Q: An exposed phenylalanine, one of a cluster on neighbouring strands, marks the site on this target, a CSD domain-containing protein from the Asgard group. The binder is an antibody Fv.

The target sequence is: MKGTIKRILYEKNFGFLSVEDEEKDIFFHRSGVKEDFNDLRDGEEVEFEIEDKERGPQATNIVKI

The starting design is: VH: QVQLVQSGAEVRKPGASVKVSCKASGDTVKFYDNSWVRQAPGQGLEWMGSIILFDGETAYAQKFQGRVTITADESTSTAYMELSSLRSEDTAIYYCARFDLPSGEFYSWGKGTLVTVSS VL: DIQMTQSPSTLSASIGDRVTITCRASEGISKYLAWYQQKPGKAPKLLIYKASNLASGAPSRFSGSGSGTDFTLTISSLQPDDFATYYCQQGSDDLLTFGGGTKLEIK

Predicted complex (target, then binder):
């Protein structure tokens, strides 16, 4: 899947993605990022997978496009 | 469409503690912040602290550090705020509110709980 | 902590006036600024989020602008229902802060 980084909360080790035509943002944790989490920036395009976890869906295997 | 229902008014003496509850009801669980905001009579809004329900991580305003404890019980969808060593200036309405982490605003508020601290 | 300085603290205006309220952050907060309306005995009501987005159910006469440190709430034509206290709030860091409030009174 493709999406755009909406917001990263670096000190909390997570962030949110937006996907075109999706109303709700998708949560991701630092552990789901294949690249250096601290190198991600708001507005960057990424590829990712959705994992259904106990507390809801999360983006994983995140890489910059 | 989250509704926040707070516990009833409380009266306490100086030096006591108070614990206010905030029960959420609504459609779906989101990754969100449950915050506590107080307002003394005739005064402005004052953020006290929050808990992130995803991981239980808390943050507290420096003014309340050491006196406030915020907790949550996911099984009952209820957050709690406990304020200790109460003083007369802690007399206020205490709101629980839901914070939208992606956008940075409070999108849902409880009706408030009046806490009165008097001798 | 990021200090939020709101001005004026009190504003007198007449129905139909264009009203402007300002909020200044002590350091950059990007667009993570919200505006609330509060009437006596009621919880605050969200008007504007992310500096310029009108909240669902808020009247279109309300608008917000700004980025970085300087932000403005504008009411294009004041209505009787608009006499209230207004607060700004930054959502940029972990330690959230409100402005001191602006009480909007009838002239």
């Amino acid at each position: 899947m493709k999406g755009t980084i909406k917001r990263i909360l670096y000190e909390k080790n997570f962030g949110f993605l937006s996907v075109e035509d999706e109303e709700k943002d998708i949560f991701f944790h630092r552990s789901g990022v294949k690249e250096d989490f601290n190198d991600l920036r708001d507005g960057e395009e990424v590829e990712f997978e959705i994992e259904d976890k106990e507390r809801g869906p999360q983006a994983t295997n995140i890489v910059k496009i | 469409q989250v509704q926040l229902v707070q516990s009833g008014a409380e009266v306490r003496k100086p030096g006591a503690s108070v614990k206010v509850s905030c029960k959420a009801s609504g459609d779906t669980v989101k990754f969100y912040d449950n915050s506590w905001v107080r307002q003394a009579p005739g005064q402005g809004l004052e953020w006290m602290g929050s808990i992130i329900l995803f991981d239980g991580e808390t943050a507290y305003a420096q003014k309340f550090q050491g006196r406030v404890t915020i907790t949550a019980d996911e099984s009952t969808s209820t957050a709690y705020m406990e304020l200790s060593s109460l003083r007369s200036e802690d007399t206020a309405i205490y709101y629980c509110a839901r914070f939208d982490l992606p956008s940075g605003e409070f999108y849902s508020w409880g009706k408030g709980t009046l806490v009165t601290v008097s001798s | 902590d990021i200090q939020m300085t709101q001005s004026p603290s009190t504003l007198s205006a007449s129905i139909g006036d264009r009203v402007t309220i300002t909020c200044r952050a002590s350091e950059g907060i990007s667009k993570y600024l919200a505006w609330y309306q509060q009437k006596p005995g009621k919880a605050p009501k969200l008007l504007i989020y992310k500096a310029s987005n009108l909240a669902s159910g808020a009247p279109s006469r309300f608008s917000g602008s700004g980025s970085g440190t300087d932000f403005t709430l504008t009411i294009s034509s004041l209505q009787p229902d608009d006499f209230a206290t207004y607060y700004c709030q930054q959502g940029s860091d972990d330690l959230l802060t409100f402005g001191g409030g602006t009480k909007l009174e009838i002239k």

How should I read the results?

A: All structures and binding changes here are model predictions, not measurements. Numbering is sequential along each chain. Binder residues are labelled heavy or light, and the rest belong to the target.

Q: What happens with isoleucine in place of heavy Thr28, valine in place of heavy Ile52, threonine in place of heavy Phe54 and proline in place of light Ser92?

A: This mutant comes out behind the starting design in the prediction, with no reliable placement on the target. Originally, heavy Ile52 and Phe54 in CDR-H2 cover Lys12, Phe14, Phe27 and Arg55, while light Ser92 in CDR-L3 makes a backbone hydrogen bond with Arg7. Any of these could be disturbed, so the start remains the running best.

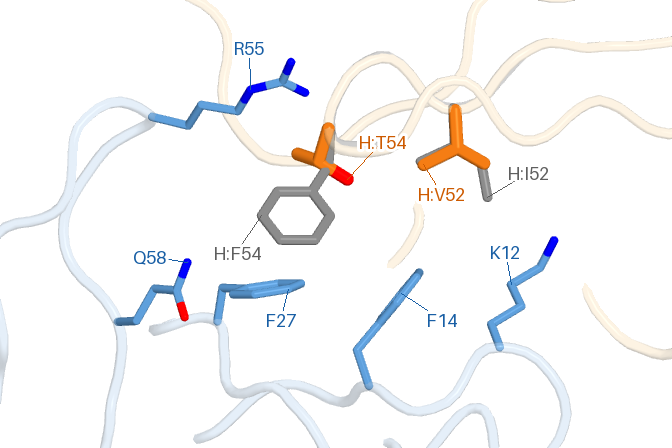
Threonine at heavy 54 and valine at heavy 52, laid onto the earlier pose, with old side chains gray, new ones orange and target Lys12, Phe14, Phe27 and Arg55 blue. The close-ups each come from a single predicted structure, whose polar contacts are dashed; the text counts only contacts that most of the models share.

Q: And tyrosine in place of heavy Phe54, with serine in place of heavy Pro102?

A: The pair is predicted to boost binding and becomes the running best. Tyrosine keeps the contacts with Phe27 and Arg55 and adds His29. In CDR-H3, serine gives up proline's contact with Lys6, stays against Phe16 and hydrogen-bonds to Asp25. Both hydroxyls plausibly suit the polar rim of the aromatic patch.

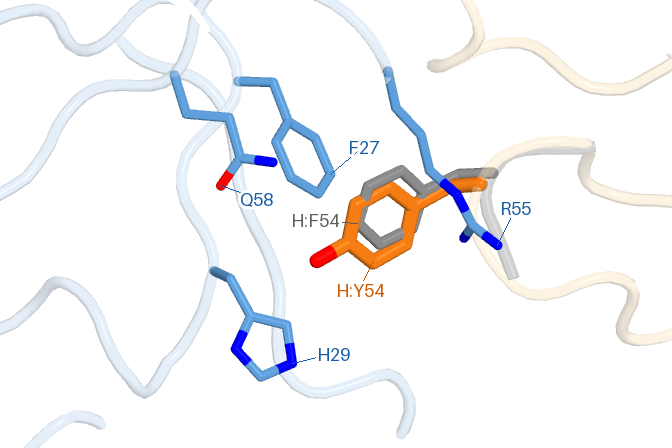
Tyrosine at heavy 54, with target Phe27, His29 and Arg55.

Q: What about glutamine in place of heavy Tyr54 and threonine in place of heavy Ser102?

A: That mutant comes out far behind in the prediction and is dropped. No dependable pose emerges. Losing the ring against Phe27 and His29 could be responsible, as could threonine's extra methyl near Asp25.

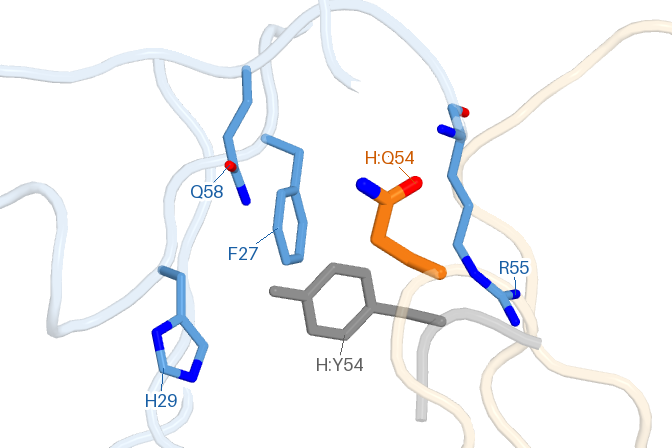
Glutamine at heavy 54, with target Phe27, His29 and Arg55.

Q: Suppose we have tryptophan in place of heavy Phe31, alanine in place of light Tyr32, histidine in place of light Gly91 and tryptophan in place of light Asp94?

A: These mutations are predicted to diminish binding and are not kept. The CDR-H1 tryptophan gains Phe16 but loses Gln58. Light His91 retains the backbone bond with Arg7, yet light Ala32 in CDR-L1 no longer reaches that arginine, and light Ser92 loses its bond there. Light Trp94 trades a salt bridge with Lys12 for packing on Leu9 and Lys12. A looser hold on these basic residues may outweigh the added bulk.

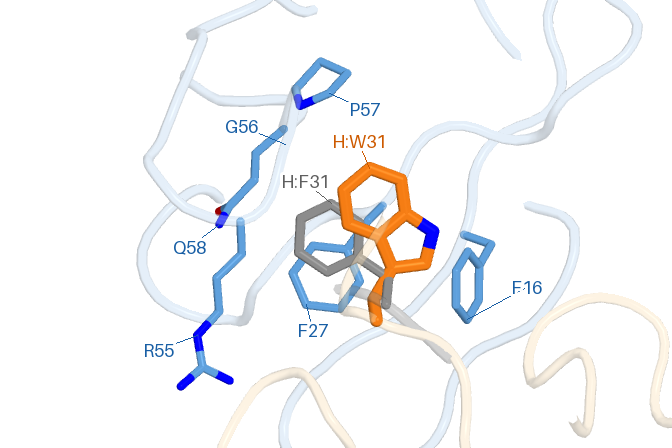
Tryptophan at heavy 31, with target Phe16, Phe27, Arg55 and Gln58.

Q: How about asparagine in place of heavy Leu53 and glutamate in place of heavy Ser103?

A: This mutant comes out ahead in the prediction and takes over as the running best. Where leucine only grazes Arg55, heavy Asn53 makes a backbone hydrogen bond with it. Heavy Glu103 in CDR-H3 forms a salt bridge with Lys6, which serine cannot do. Together these gains apparently outweigh placing a negative charge near Asp25.

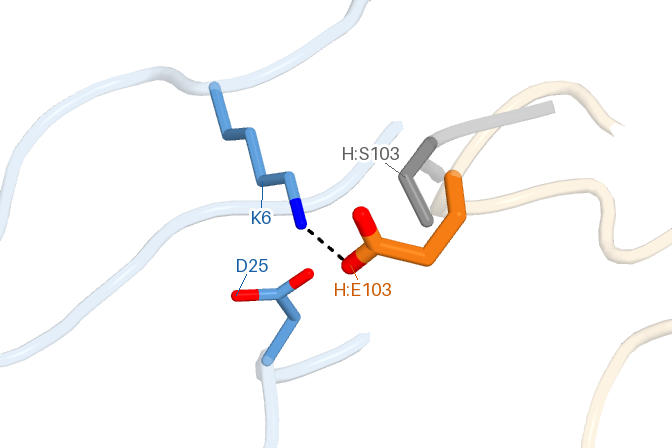
Glutamate at heavy 103, with target Lys6 and Asp25.

Q: What comes of arginine in place of heavy Lys30, alanine in place of heavy Phe31, phenylalanine in place of heavy Tyr54 and tyrosine in place of heavy Leu101?

A: The prediction puts it behind, so the running best stands. Heavy Arg30 gains a hydrogen bond to Gln58, and heavy Tyr101 extends the CDR-H3 packing to Leu9 and Lys12. However, heavy Ala31 exchanges Arg55 for Phe14, heavy Phe54 loses His29, and heavy Ile52 leaves Phe14. The contacts are mixed and identify no single cause.

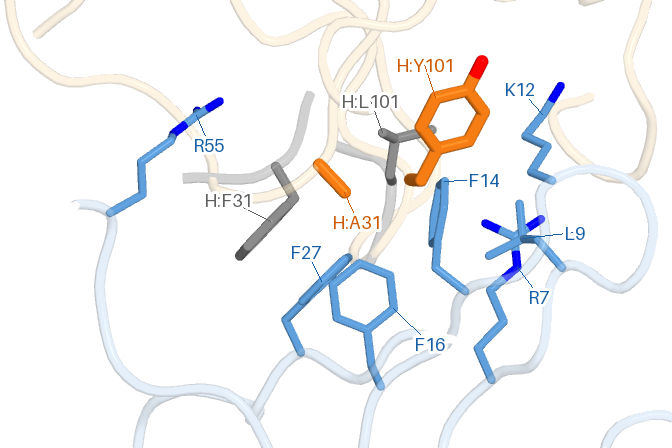
Tyrosine at heavy 101 and alanine at heavy 31, with target Leu9, Lys12, Phe14, Phe16 and Phe27.

Q: And glycine in place of heavy Phe31, asparagine in place of heavy Ser102, histidine in place of light Tyr32 and asparagine in place of light Asp94?

A: They are predicted to diminish binding sharply and are discarded. The model finds no convincing pose. Glycine removes the side chain covering Phe16 and Phe27, while the replacements at heavy 102 and light 32 put hydrogen bonds to Asp25 and Asp42 at risk.

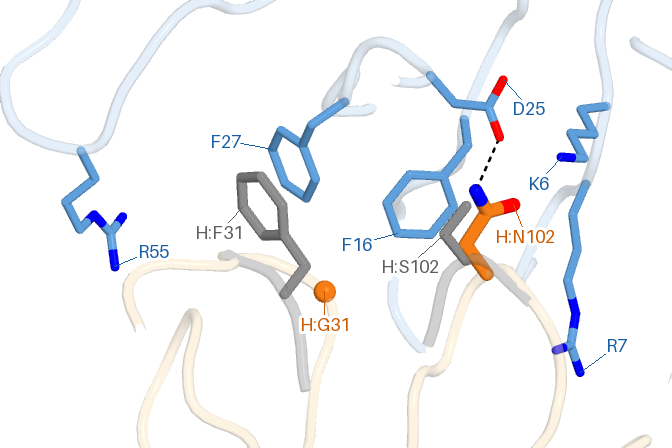
Asparagine at heavy 102 and glycine at heavy 31, with target Phe16, Asp25, Phe27 and Arg55.

Q: What about phenylalanine in place of heavy Lys30, glutamine in place of heavy Ile52, valine in place of heavy Tyr54 and glutamine in place of heavy Ser102?

A: In the prediction this mutant comes out far behind, leaving the running best unchanged. Heavy Phe30 settles on the Arg55 loop, the glutamines bond to the backbones of Lys12 and Asp25, and heavy Val54 exchanges His29 for Arg55. But the binder shifts, taking heavy Phe31 and Leu101 off Phe16 and breaking the Lys6 salt bridge. The new contacts seem a poor trade.

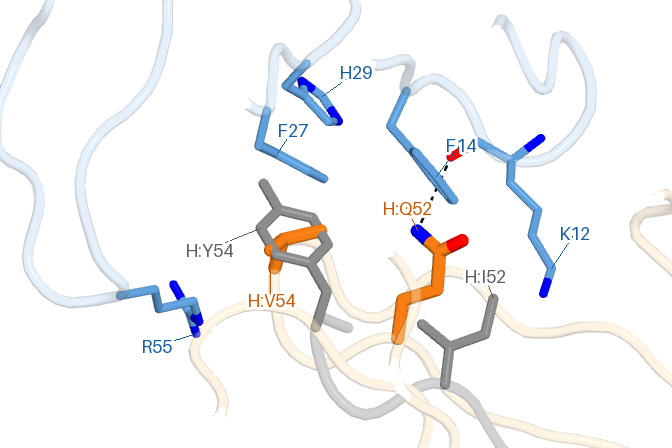
Valine at heavy 54 and glutamine at heavy 52, with target Lys12, Phe14, Phe27 and His29.

Q: What does valine in place of heavy Ile52 do alone?

A: It is predicted to boost binding and is carried forward. Valine touches Lys12 and Phe14 just as isoleucine does, while heavy Leu101 gains Leu9 and Lys12, and light Asp94 meets Glu11. Being one carbon smaller may let its neighbours settle closer. Its earlier appearance in a losing group evidently says little about its own effect.

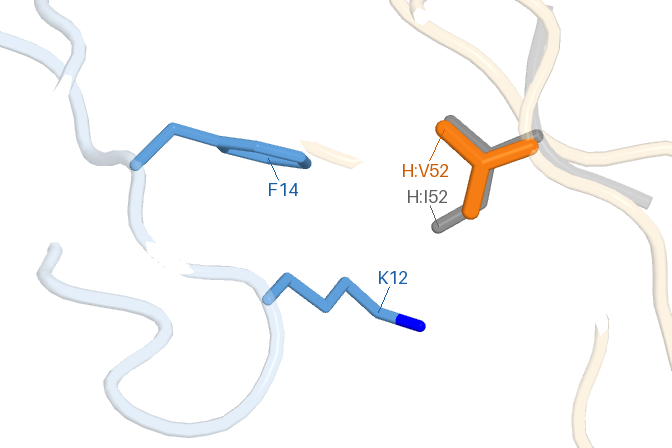
Valine at heavy 52, with target Lys12 and Phe14.

Q: And leucine in place of heavy Asp55?

A: A large drop in binding is predicted, so aspartate stays. This CDR-H2 aspartate only brushes Lys12, whereas leucine packs against Phe27 and Arg55. Meanwhile heavy Tyr54 loses Phe27, heavy Leu101 loses Leu9, and framework heavy Glu74 loses its salt bridge with Arg55. Leucine appears to compete for a surface already occupied.

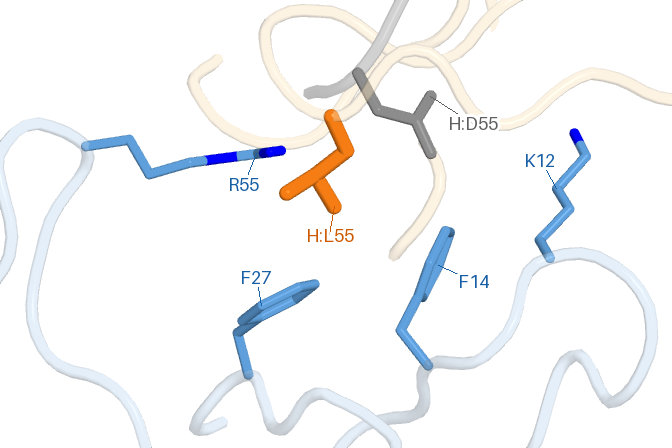
Leucine at heavy 55, with target Lys12, Phe27 and Arg55.

Q: What happens with serine in place of heavy Thr28, valine in place of heavy Phe31, glutamate in place of heavy Asp33 and asparagine in place of heavy Asp100?

A: The mutant comes out ahead in the prediction, making it the running best. Heavy Val31 covers Phe14, Phe16 and Phe27, giving up Arg55, which heavy Tyr54 now touches. Also in CDR-H1, heavy Glu33 forms a salt bridge with Lys12 that the shorter aspartate lacks. Heavy Ser28 only skims Lys24, and heavy Asn100 makes no lasting contact. Valine and glutamate look the likelier contributors, but neither is tested alone.

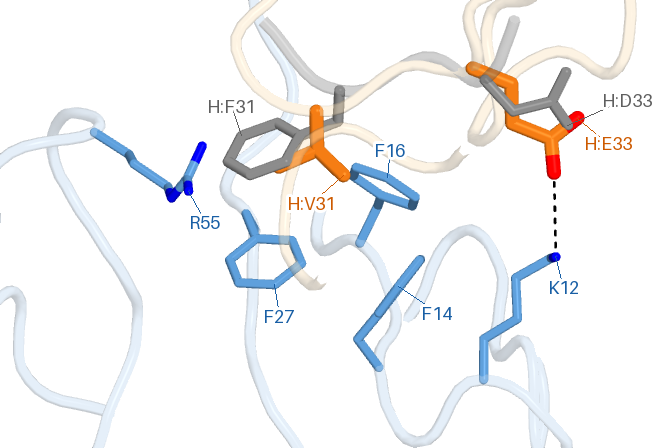
Valine at heavy 31 and glutamate at heavy 33, with target Lys12, Phe14, Phe16 and Phe27.

Q: How about asparagine in place of heavy Val52 and phenylalanine in place of heavy Tyr54?

A: The pair is predicted to diminish binding greatly and is set aside. Asparagine hardly meets Phe14, where valine packs, and phenylalanine keeps Phe27 and His29 but loses Arg55. A polar amide is probably a poor partner for the Phe14 ring, though the missing hydroxyl may also matter.

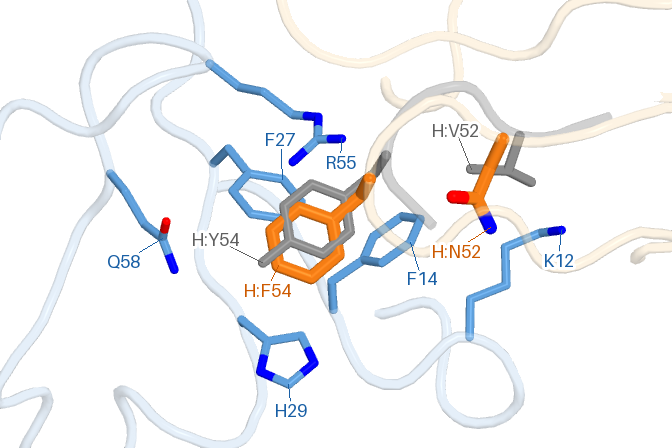
Phenylalanine at heavy 54 and asparagine at heavy 52, with target Phe14, Phe27, His29 and Arg55.

Q: And glutamate in place of heavy Lys30?

A: It comes out about level in the prediction, so lysine remains. Lysine only brushes Arg55, while glutamate forms a salt bridge with Lys24 and touches Pro57. Perhaps an exposed charge pair gains little over contact with water.

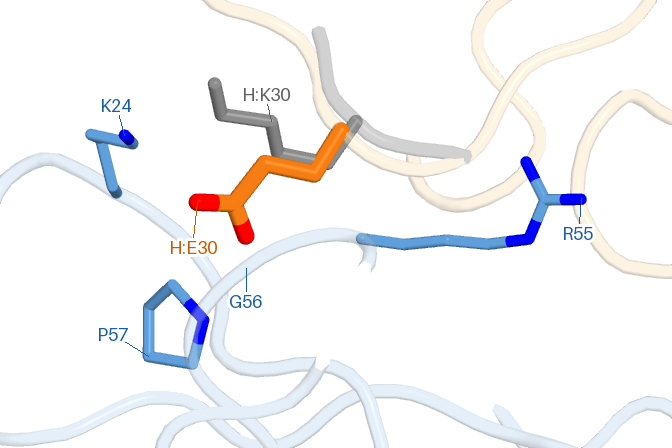
Glutamate at heavy 30, with target Lys24, Arg55 and Pro57.

Q: What about threonine in place of heavy Glu33 and lysine in place of heavy Ser102?

A: This mutant falls far behind in the prediction and is not kept. Its pose is uncertain. Threonine cannot form the salt bridge with Lys12, and lysine, although opposite in charge to Asp25, may be too long for serine's place beside Phe16.

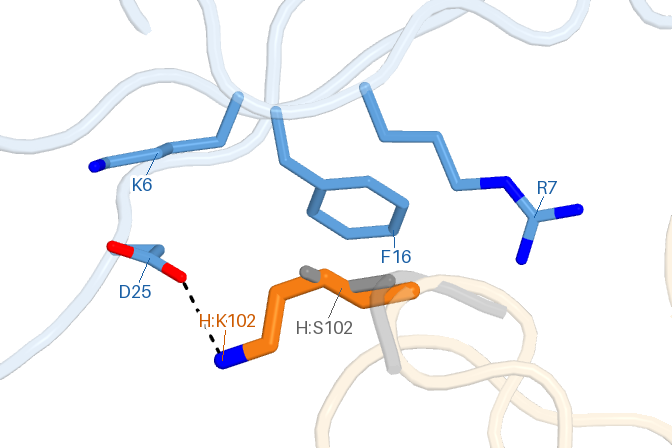
Lysine at heavy 102, with target Lys6, Arg7, Phe16 and Asp25.

Q: Suppose we have aspartate in place of heavy Tyr54 and valine in place of light Ser92?

A: Predicted binding diminishes steeply, and the running best holds. Aspartate forms a salt bridge with Arg55 but abandons Phe27 and His29. Heavy Asn53 also loses its bond with Arg55, and heavy Val52 leaves Phe14. Light 92 only grazes Arg7 either way, so lost packing around CDR-H2 is the likelier explanation.

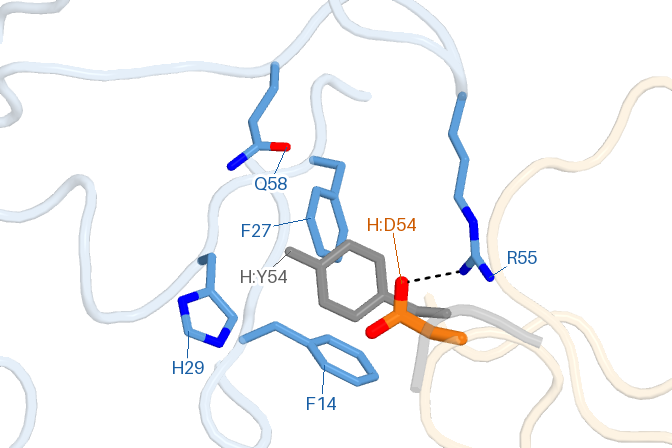
Aspartate at heavy 54, with target Phe27, His29 and Arg55.

Q: And glutamine in place of heavy Lys30, with isoleucine in place of heavy Tyr54?

A: Binding is predicted to stay about the same, and neither mutation is adopted. Isoleucine keeps Phe27 and Arg55 and swaps His29 for Phe14. Glutamine, unlike lysine, hydrogen-bonds to the backbone of Arg55 and Pro57. A ring at heavy 54 therefore seems dispensable here, though glutamine may be offsetting a loss.

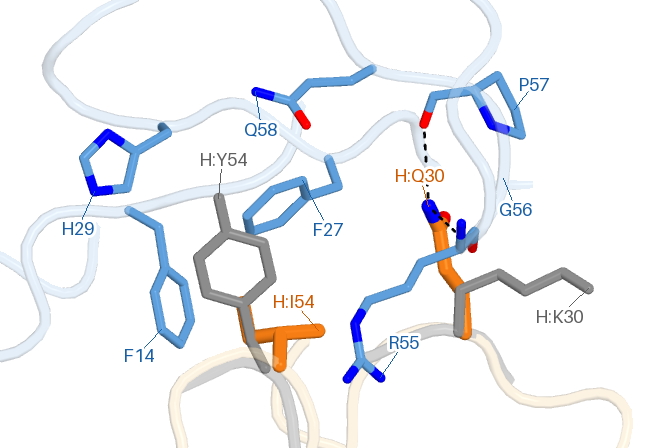
Isoleucine at heavy 54 and glutamine at heavy 30, with target Phe14, Phe27, Arg55 and Pro57.

Q: Which design is best overall?

A: It carries heavy Ser28, Val31, Glu33, Val52, Asn53, Tyr54, Asn100, Ser102 and Glu103, with the light chain unchanged. It comes out far ahead of the start in the prediction, and its modelled interface is moderately confident.

Its sequence is: VH: QVQLVQSGAEVRKPGASVKVSCKASGDSVKVYENSWVRQAPGQGLEWMGSIVNYDGETAYAQKFQGRVTITADESTSTAYMELSSLRSEDTAIYYCARFNLSEGEFYSWGKGTLVTVSS VL: DIQMTQSPSTLSASIGDRVTITCRASEGISKYLAWYQQKPGKAPKLLIYKASNLASGAPSRFSGSGSGTDFTLTISSLQPDDFATYYCQQGSDDLLTFGGGTKLEIK

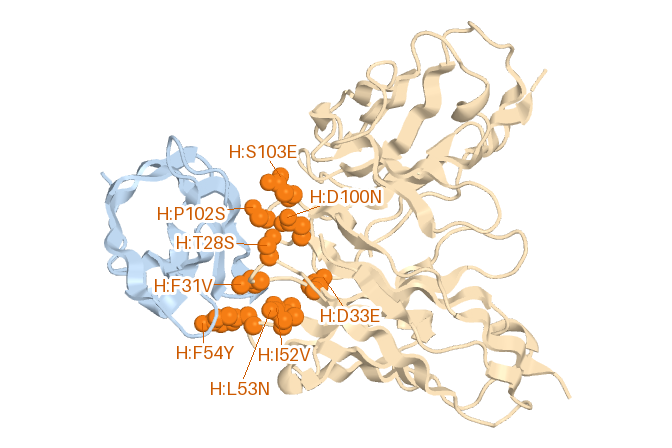
The whole final complex, with the target pale blue, the binder pale orange and side chains that differ from the start as orange spheres.

Q: What does this target want from a binder?

A: The predictions favor nonpolar cover for Phe14, Phe16 and Phe27, supplied by compact valines at heavy 31 and 52, leucine at heavy 101 and tyrosine at heavy 54. Around that patch, they favor acidic partners for basic residues: heavy Glu33 and light Asp94 for Lys12, heavy Glu103 for Lys6, and heavy Glu74 for Arg55. Small heavy Ser102 suits Asp25, while heavy Asn53 bonds with Arg55 and light Tyr32 and Gly91 help hold Arg7.

They disfavor leucine at heavy 55 and, on the weaker evidence of combined mutations, polar replacements at heavy 52, nonaromatic polar ones at heavy 54 and larger substitutes for heavy Ser102. Above all, they argue against a new contact that costs the packing on the aromatic patch.